# A Nanobody Against an IS4-Like Transposase Domain: A Case Study in Interface Recognition

## The target and its site

The target was a transposase IS4-like domain-containing protein from Pseudomonadota, and the sequence shown may be a single domain of it. Transposases are enzymes that move segments of DNA from one place in a genome to another.

Target sequence: MKPRNAIKKDLFTADHQHLCDKGLMLKQGTIVDATLNHAPSSTKNAQGERDPDMHQTRKGNQWYFGMKAHIGVDAQSGLVHHVAGTVANVADVTMVDQLLHGEEVDVFGDAGFTGVHKRAEHQSRAVRWWIAMRPGQRKVLTDFADDQQISLVETVKAKVRAKVEHPFRVIKQQFGYLKTRYRGLKKNTTQLMTLFGLANIWLARKALLAGS

The binder was a nanobody, a single antibody domain that recognizes its target mainly through three loops, CDR1, CDR2 and CDR3.

Starting nanobody: QVQLVETGGGLVQTGGSLRLSCKASGRTDDIIVVGWFRQAPGKERDFVAKIEFDNDRTTYADSVKGRFTISRDNASNMVYLLMNNLKPEDTAVYYCAAGTLRNLDDGSRRIRVYWGQGTQVTVSS

Predicted structure:
Amino acid sequence: MKPRNAIKKDLFTADHQHLCDKGLMLKQGTIVDATLNHAPSSTKNAQGERDPDMHQTRKGNQWYFGMKAHIGVDAQSGLVHHVAGTVANVADVTMVDQLLHGEEVDVFGDAGFTGVHKRAEHQSRAVRWWIAMRPGQRKVLTDFADDQQISLVETVKAKVRAKVEHPFRVIKQQFGYLKTRYRGLKKNTTQLMTLFGLANIWLARKALLAGS
Amino acid sequence: QVQLVETGGGLVQTGGSLRLSCKASGRTDDIIVVGWFRQAPGKERDFVAKIEFDNDRTTYADSVKGRFTISRDNASNMVYLLMNNLKPEDTAVYYCAAGTLRNLDDGSRRIRVYWGQGTQVTVSS
Repeated sequence: MKPRNAIKKDLFTADHQHLCDKGLMLKQGTIVDATLNHAPSSTKNAQGERDPDMHQTRKGNQWYFGMKAHIGVDAQSGLVHHVAGTVANVADVTMVDQLLHGEEVDVFGDAGFTGVHKRAEHQSRAVRWWIAMRPGQRKVLTDFADDQQISLVETVKAKVRAKVEHPFRVIKQQFGYLKTRYRGLKKNTTQLMTLFGLANIWLARKALLAGS
Repeated sequence: QVQLVETGGGLVQTGGSLRLSCKASGRTDDIIVVGWFRQAPGKERDFVAKIEFDNDRTTYADSVKGRFTISRDNASNMVYLLMNNLKPEDTAVYYCAAGTLRNLDDGSRRIRVYWGQGTQVTVSS
């Protein structure tokens, strides 16, 4: 008998395969992104900013922490195909290898993924990297056509990346996931995998119903 | 591919008005954003205005704010630049450009910029 976390991971994988089999996930483009999910500190007071000596404490063997949910999203459909959880201080760029399925031609990411193409784990990939310019770099662009051609491309990249917001919005608004609900990274990551599996069904519901 | 053709240029006196048109053809559903640019003799090509196709958000260069208006007509695949209160320093060849996103059948995505060939605007004193 599989542990409960293994059953939730298997559900996400089965949902992903089912969506691929129905042609709803086309595999050649991936958007990578992450969001911070805050775990409340047990030592936080109502005025928080007035007591610098307050400390987070351990209750038994459990830590309270914040985490990141990292996702790989199909760039055409907006459906999630990979989920990973980390502690909050892991850099987004280090997680990309775990978020790609390996069949991509295009990978899109926000400026937090700057330099991803130079990392050793990606040197054998034949992909085009569409990483957003950092906001400071965009502010120094001049009105000259060469810089404004770059601005047109950045506008297009931003429209592609907007699809990554849909799964995050669904788990927050439709399923009420606002803060972590378990202690420890493993259980919270497993919850996220279940939630994103359900978000995929929600996002694809019209296409799935038309096929039945 | 996207083809862009500018029209509406010509000779106009200071204080006058012109409306430039950019006709898009080919794979026009791929267009995400269109911009207008201009190049005076001996100078670099400068940004004038752009319009985003999904929300009609517009952006203008400071030198034309309040005088120029960019707009589009979805049904005709036209983007317009209405130029009012024209000055001699507005004399240039005006170009439109399109930022496009093509969704290929295998799920890959292609980002390109296409340019028109330009139309001359001359503002006399």

Residues are numbered sequentially along each chain as shown, not by an antibody numbering scheme. All structures and binding effects described here are computed estimates, and only experiments could confirm them.

The site combined two kinds of surface. One was a helical stretch of the target running from Gln148 to Val160, which offered greasy side chains (Leu152, Val153, Val156), polar ones (Ser151, Thr155) and the positive charge of Lys159. The other was made of strands and loops, including Gln28, Gly29, Ala75, Gln76, Val105, Phe108, Arg128 and Trp130. In the starting model, CDR1 and CDR2 lay against the helical side, while CDR3 touched both surfaces.

Each variant below was compared with the best design so far, which at the outset was the starting nanobody.

## 1. G99L

In the presence of G99L, a glycine-to-leucine swap in CDR3, binding to the target was predicted to be greatly diminished. The best design so far was kept unchanged. The binder's Gly99 had sat close to the target's Leu152 and Val156, making only marginal contact with them. No credible placement emerged for the leucine variant, so its new contacts cannot be described. Leucine is greasy, as are its would-be neighbors, so the likelier problem was its size in a place that had held no side chain at all.

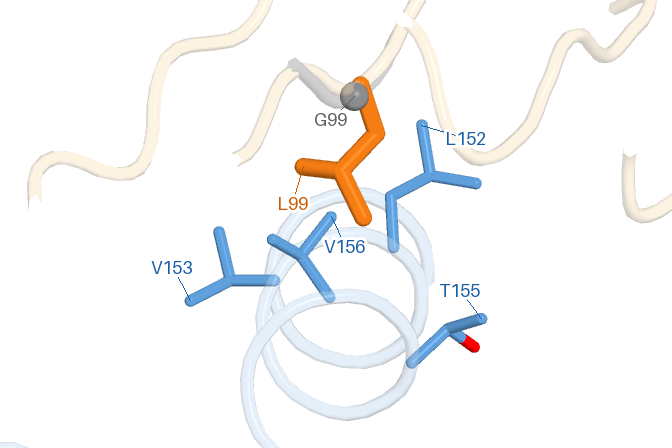
Close-up of G99L laid onto the earlier design's pose, with the old residue in gray, the new side chain in orange and the target's Leu152, Val153, Thr155 and Val156 in blue. Throughout, dashed lines are the polar contacts of just the one model drawn; some don't hold up in repeat predictions, and the text doesn't count them.

## 2. D54K

Variant D54K, an aspartate-to-lysine swap in CDR2, scored against the target: a large predicted loss in affinity. It was not carried forward. In the best design so far, the binder's Asp54 lay against the target's Lys159 and formed a salt bridge with it. The model gave no trustworthy position for the variant, but the charges suggest a reason: lysine would have replaced an attraction with a repulsion between two positive groups.

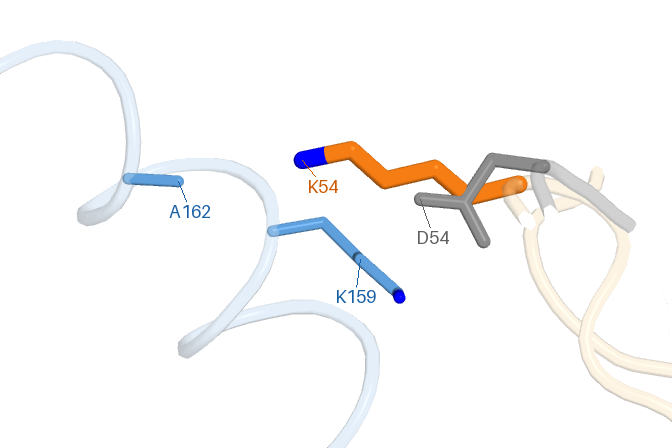
Close-up of D54K laid onto the earlier design's pose, with the target's Lys159 and Ala162.

## 3. I32G

For the I32G variant, an isoleucine-to-glycine swap in CDR1, the interface with the target was predicted to bind far worse. The isoleucine therefore stayed. Ile32 had rested against the target's Val156 and the carbon chain of Lys159. Glycine has no side chain with which to cover either residue, and this loss of greasy surface probably contributed. The variant's pose was too uncertain to show what, if anything, replaced those contacts.

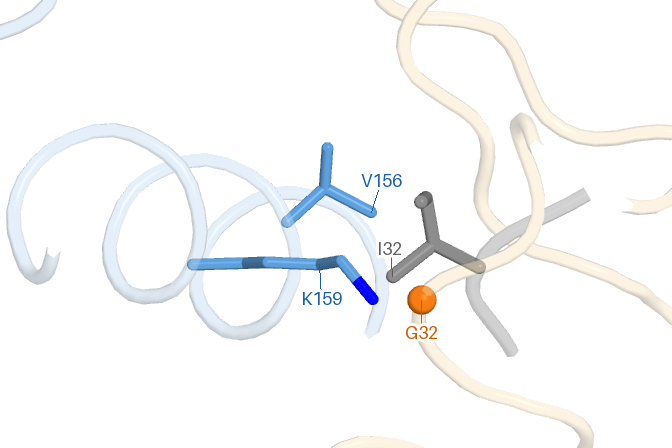
Close-up of I32G, with the target's Val156 and Lys159.

## 4. E52L

In the presence of E52L, a glutamate-to-leucine swap in CDR2, binding to the target appeared much diminished in the predictions. The swap was dropped. The binder's Glu52 had touched the target's Thr155 and Lys159, and had paired with the lysine in a salt bridge. Leucine is similar in bulk but carries no charge, so it could not have kept that pairing, which may explain the loss. Here too, the modelled arrangement was not reliable enough for new contacts to be read from it.

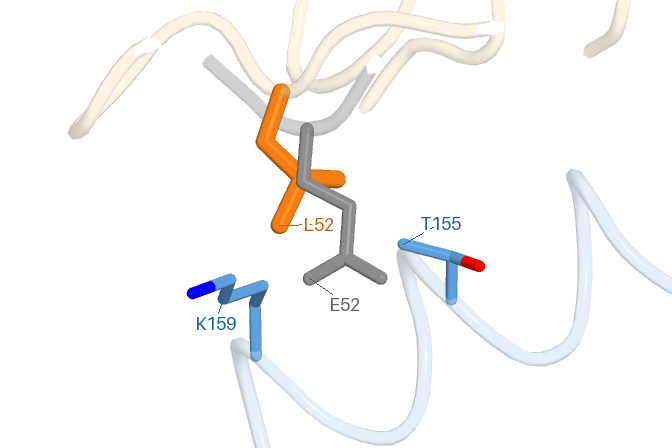
Close-up of E52L, with the target's Thr155 and Lys159.

## 5. R109K

Variant R109K, an arginine-to-lysine swap in CDR3, scored against the target: a plain predicted gain in affinity. It became the best design so far. Arg109 had touched the target's Ala75, Phe108 and Val160, and its side chain had hydrogen-bonded to the backbone of Ala75. Lysine kept the contacts with Ala75 and Phe108 but lost both that hydrogen bond and the contact with Val160. The binder's own backbone at this position still hydrogen-bonded to the target's Asp106 and Arg128. On contacts alone the variant should have looked weaker, so they do not explain the gain.

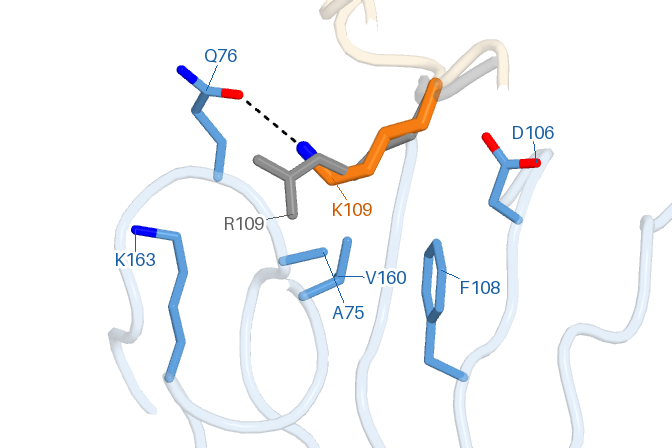
Close-up of R109K, with the target's Ala75, Gln76, Asp106, Phe108, Val160 and Lys163.

## 6. G99A + K109F

For the G99A + K109F variant, which paired a glycine-to-alanine swap with a lysine-to-phenylalanine swap, both in CDR3, the interface with the target was predicted to bind better. Both swaps were carried forward. Ala99 now rested on the target's Leu152, which the glycine had only grazed. Phe109 kept the contacts with Ala75 and Phe108, added Gln76 and the target's Asp106, and preserved the backbone hydrogen bonds at its position. Val113 of the binder lost its contact with Leu152. An aromatic ring suits a neighbor such as Phe108, and a single methyl group adds a little greasy surface, but the two swaps were made together and their shares cannot be separated.

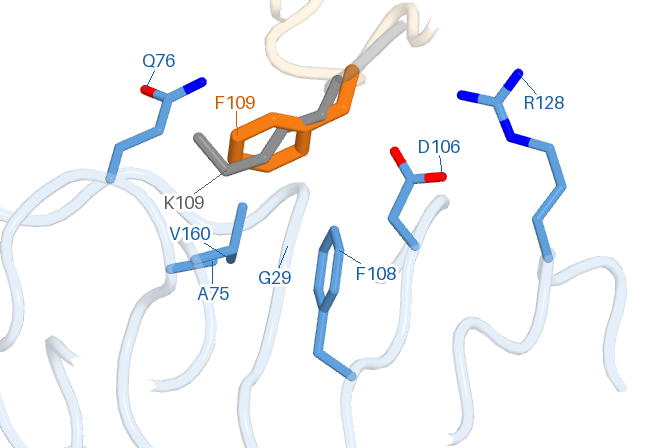
Close-up of K109F, with the target's Gly29, Ala75, Gln76, Asp106, Phe108, Arg128 and Val160.

## 7. N103P

In the presence of N103P, an asparagine-to-proline swap in CDR3, binding to the target appeared enhanced in the predictions. The proline was kept in the best design so far. Residue 103 itself changed little in its contacts, since both asparagine and proline lay against the target's Gln76. The differences appeared farther along the loop. The binder's Leu104 gained a backbone hydrogen bond to Gln76, while its Asp106 and Gly107 formed backbone-to-backbone hydrogen bonds with the target's Gln28 and Gly29. Proline is the most rigid of the residues, so it may have favored a loop shape that allowed these bonds.

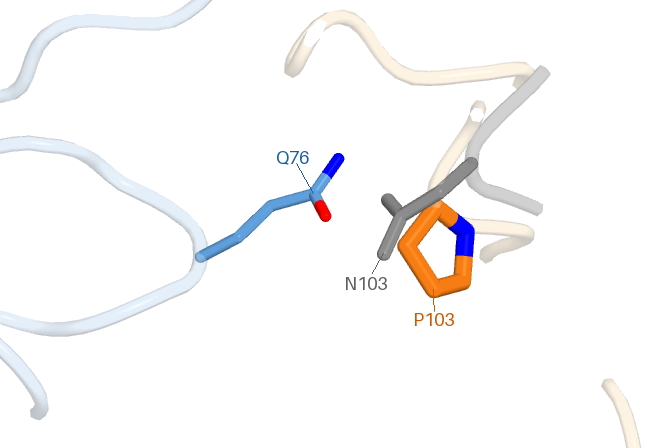
Close-up of N103P, with the target's Gln76.

## 8. D29S

Variant D29S, an aspartate-to-serine swap in CDR1, scored against the target: essentially no predicted change in affinity. The aspartate was retained. Neither residue had a lasting contact with the target, so removing the negative charge had little to disturb. That is consistent with the flat result.

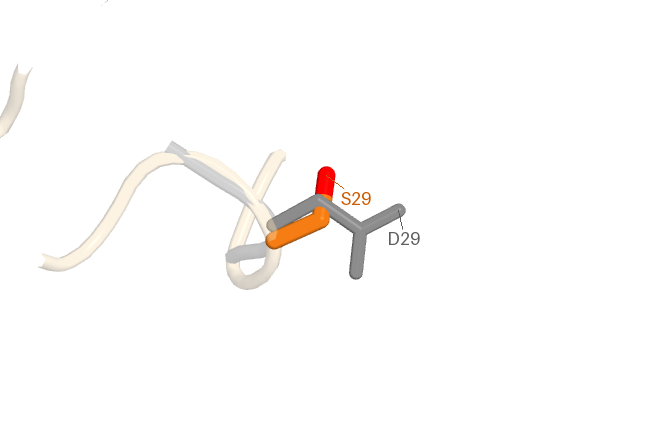
Close-up of D29S, where no target residue is close enough to be drawn.

## 9. L104M

For the L104M variant, a leucine-to-methionine swap in CDR3, the interface with the target was predicted to bind about as before. Leucine remained in the best design so far. The recorded link at this position was a hydrogen bond from the binder's backbone to the target's Gln76, and it persisted. Both side chains are greasy and similar in size, so the exchange was a mild one.

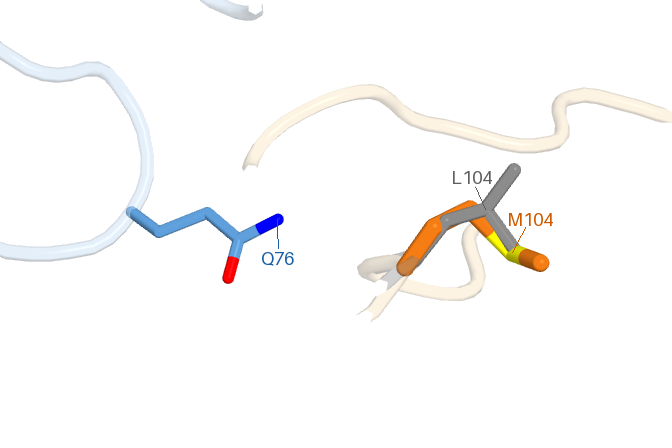
Close-up of L104M, with the target's Gln76.

## 10. L104D + S108E

In the presence of L104D + S108E, two CDR3 swaps that each introduced a negative charge, binding to the target was predicted to be greatly diminished. Neither was carried forward. Asp104 lost the backbone hydrogen bond to the target's Gln76. Glu108 kept its contact with Val105 and gained a salt bridge with the target's Arg128, but lost its contact with Gln28 and its backbone hydrogen bond to Gln76. Nearby, the backbone pairings of the binder's Asp106 with Gln28 and of Gly107 with Gly29 also disappeared. One new salt bridge apparently did not make up for this disruption, though the pair does not show which swap caused it.

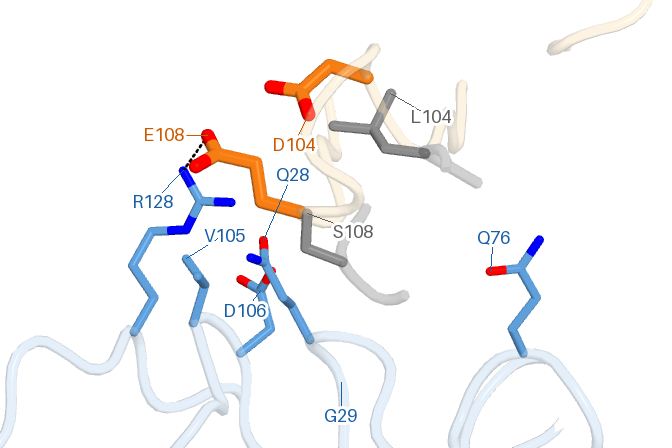
Close-up of S108E and L104D, with the target's Gln28, Gly29, Gln76, Val105, Asp106 and Arg128.

## 11. F109L

Variant F109L, a phenylalanine-to-leucine swap in CDR3, scored against the target: a plain predicted loss in affinity. The phenylalanine stayed. In the best design so far, Phe109 touched the target's Ala75, Gln76, Asp106, Phe108 and Val160. Leucine held on to Asp106 and Phe108 and reached Gln28, but gave up the other three. The backbone hydrogen bonds at position 109 survived, whereas those from the binder's Leu104 to Gln76 and from its Asp106 to Gln28 were lost, as was the contact between Pro103 and Gln76. Leucine is greasy but smaller and not aromatic, which may be why it covered this patch less well.

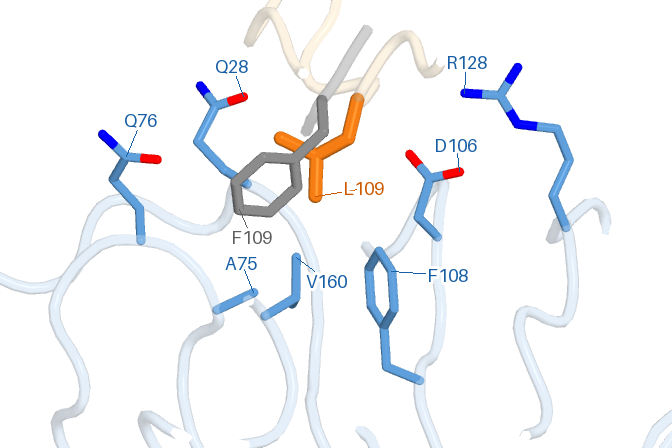
Close-up of F109L, with the target's Gln28, Ala75, Gln76, Asp106, Phe108, Arg128 and Val160.

## 12. S108R

For the S108R variant, a serine-to-arginine swap in CDR3, the interface with the target was predicted to bind far worse. Serine was kept. It had touched the target's Gln28 and Val105, with a backbone hydrogen bond to Gln76; arginine retained only the Val105 contact. The backbone pairings of the binder's Asp106 and Gly107 with Gln28 and Gly29 vanished, and Ile111 lost its contact with the target's Phe108. Arginine is much larger than serine, and its bulk may have pushed the loop out of register.

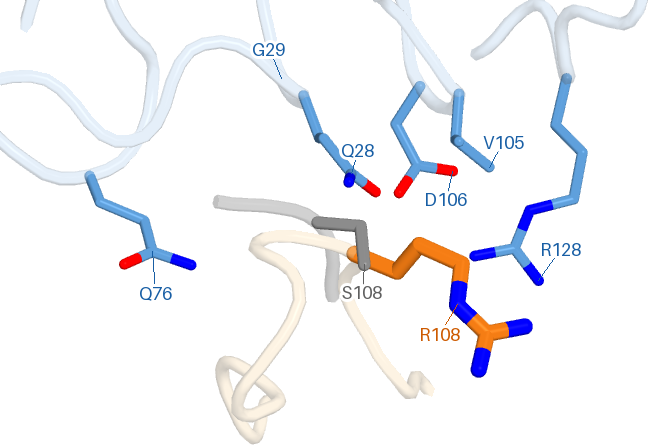
Close-up of S108R, with the target's Gln28, Gly29, Gln76, Val105, Asp106 and Arg128.

## 13. V33T

In the presence of V33T, a valine-to-threonine swap in CDR1, binding to the target appeared unaffected in the predictions. Valine stayed in the best design so far. Threonine is close to valine in size, and it kept the same contacts with the target's Leu152 and Thr155. Elsewhere, the binder's Glu52 lost its salt bridge with Lys159 and Trp115 lost its contact with Gln148. Why those losses carried no visible cost is not clear from the contacts.

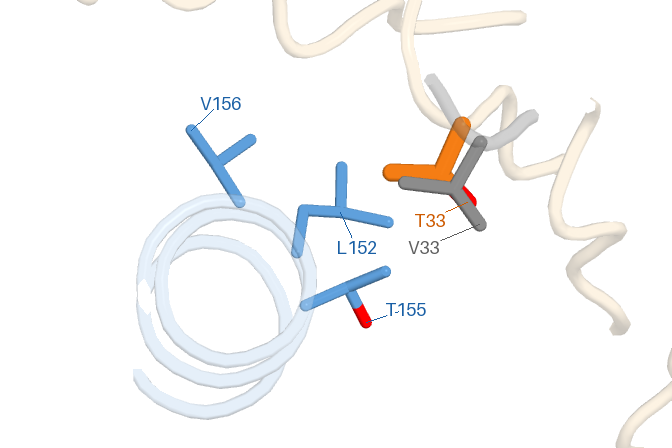
Close-up of V33T, with the target's Leu152, Thr155 and Val156.

## 14. T100I

Variant T100I, a threonine-to-isoleucine swap in CDR3, scored against the target: no meaningful predicted change in affinity. The threonine was retained. Both residues made only a glancing approach to the target's Val156. The extra greasy surface of isoleucine found no firm partner, which fits the neutral result.

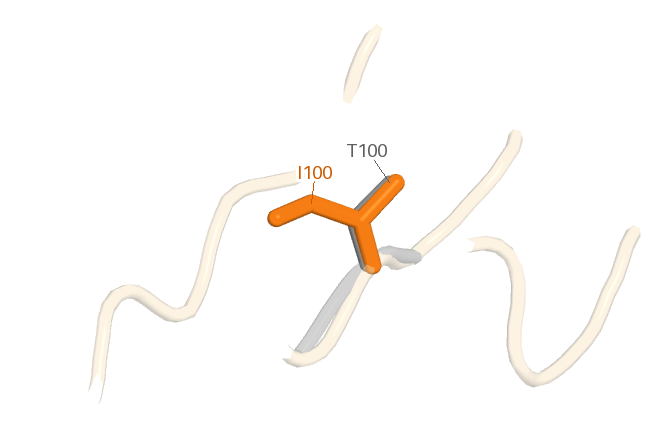
Close-up of T100I, where no target residue is close enough to be drawn.

## 15. I111Y

For the I111Y variant, an isoleucine-to-tyrosine swap in CDR3, the interface with the target was predicted to bind worse. The isoleucine remained. It had nestled against the target's Phe108, Trp130 and Val156. Tyrosine kept the last two and added Val153, but lost Phe108, and the binder's Leu101 lost its contact with Val160. Tyrosine is larger and carries a polar hydroxyl group, either of which may have suited this greasy pocket less well.

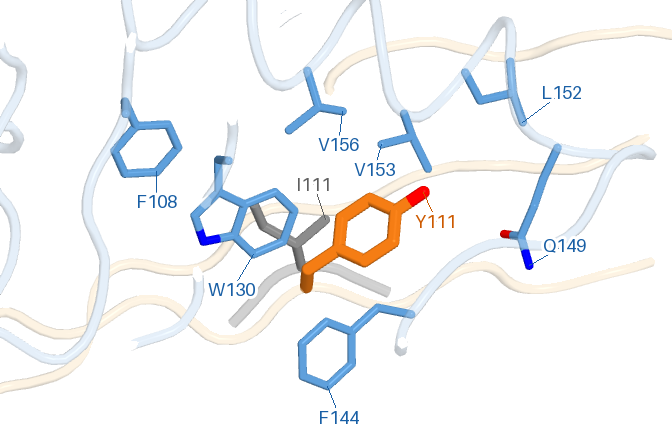
Close-up of I111Y, with the target's Phe108, Trp130, Phe144, Gln149, Leu152, Val153 and Val156.

## 16. L101F + P103I

In the presence of L101F + P103I, two CDR3 swaps between greasy residues, binding to the target was predicted to be greatly diminished. Both were set aside. The direct contacts looked sound: Phe101 still touched the target's Val156 and Val160, and Ile103 touched Ala75 as well as Gln76. The losses were in hydrogen bonds, with Lys50 no longer reaching the backbone of Ser151 and the backbones of Leu104 and Gly107 no longer reaching Gln76. Isoleucine lacks proline's rigidity, which may have mattered, but the larger ring at position 101 cannot be ruled out as the cause.

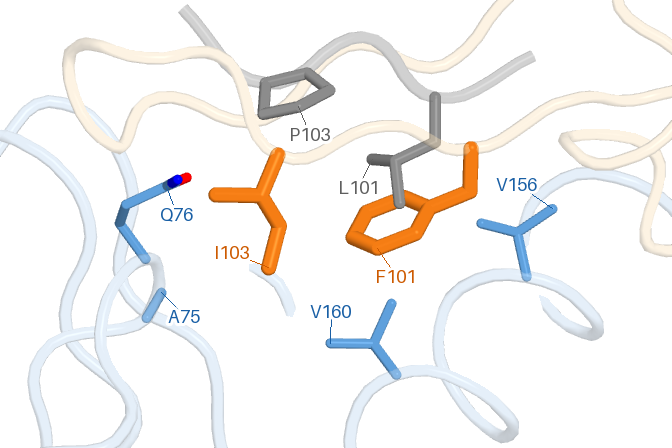
Close-up of L101F and P103I, with the target's Ala75, Gln76, Val156 and Val160.

## 17. D29F + R110P

Variant D29F + R110P, which joined an aspartate-to-phenylalanine swap in CDR1 to an arginine-to-proline swap in CDR3, scored against the target: a large predicted loss in affinity. The best design so far stood. Position 29 had no lasting target contact before or after. Arg110 had none either, while Pro110 came marginally near the target's Asp106, Arg128 and Trp130. The binder's Leu104 and its own Asp106 lost their backbone hydrogen bonds to Gln76 and Gln28. A rigid proline may have disturbed the loop here, although the paired swaps leave that unproven.

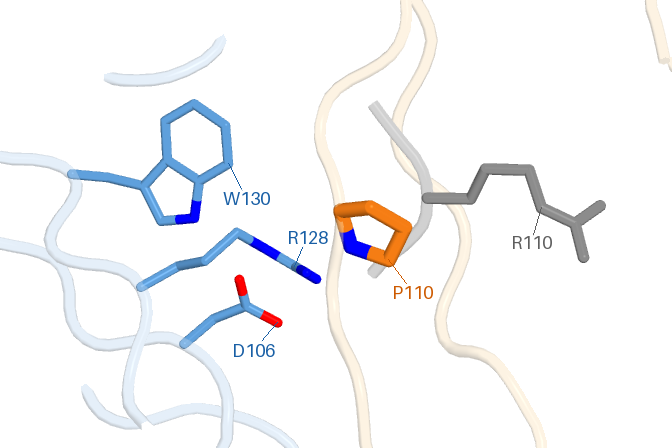
Close-up of R110P, with the target's Asp106, Arg128 and Trp130.

## The final design

The overall best was the design reached with N103P. Relative to the starting nanobody it carried G99A, N103P and R109F, the last reached by way of lysine, and it was predicted to bind far better.

Final nanobody: QVQLVETGGGLVQTGGSLRLSCKASGRTDDIIVVGWFRQAPGKERDFVAKIEFDNDRTTYADSVKGRFTISRDNASNMVYLLMNNLKPEDTAVYYCAAATLRPLDDGSFRIRVYWGQGTQVTVSS

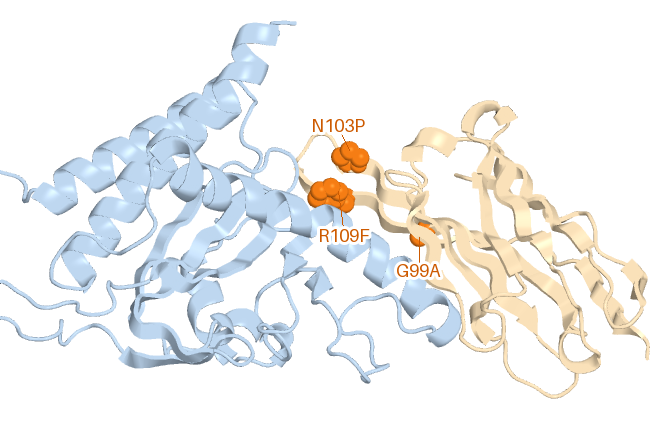
The whole final complex, with the target in pale blue, the binder in pale orange and the side chains that differ from the start shown as orange spheres.

## What this target wants from a binder

On the helical side, the predictions favor greasy side chains of modest size against Leu152, Thr155 and Val156. Ile32 should not be cut back to glycine, while valine and threonine appear interchangeable at position 33. Position 99 calls for something small: leucine was predicted to fail, and alanine was accepted in a successful pair. Near Lys159, the predictions favor acidic residues at positions 52 and 54, with positive charge best avoided at 54. The value of the Glu52 salt bridge is less certain, because V33T lost it at no predicted cost.

On the strand and loop side, position 109 favors a broad aromatic residue. Phenylalanine outperformed leucine there, and its earlier gain over lysine came alongside G99A. Isoleucine suits position 111 better than tyrosine. Serine is the safest choice at 108, since both larger, charged replacements coincided with large predicted losses, though glutamate was tried only alongside L104D. Position 104 tolerates leucine or methionine.

The backbone of CDR3 deserves as much care as its side chains. Its hydrogen bonds to Gln28, Gly29 and Gln76 appeared with Pro103, and some or all of them were missing from each clearly weaker variant that altered positions 103 to 110 thereafter. The predictions therefore favor keeping proline at 103 and avoiding it at 110, with some doubt because P103I and R110P were each tested with a partner. Positions 29 and 100 offer little to gain: they had no firm contact with the target, and the single swaps tried there changed almost nothing.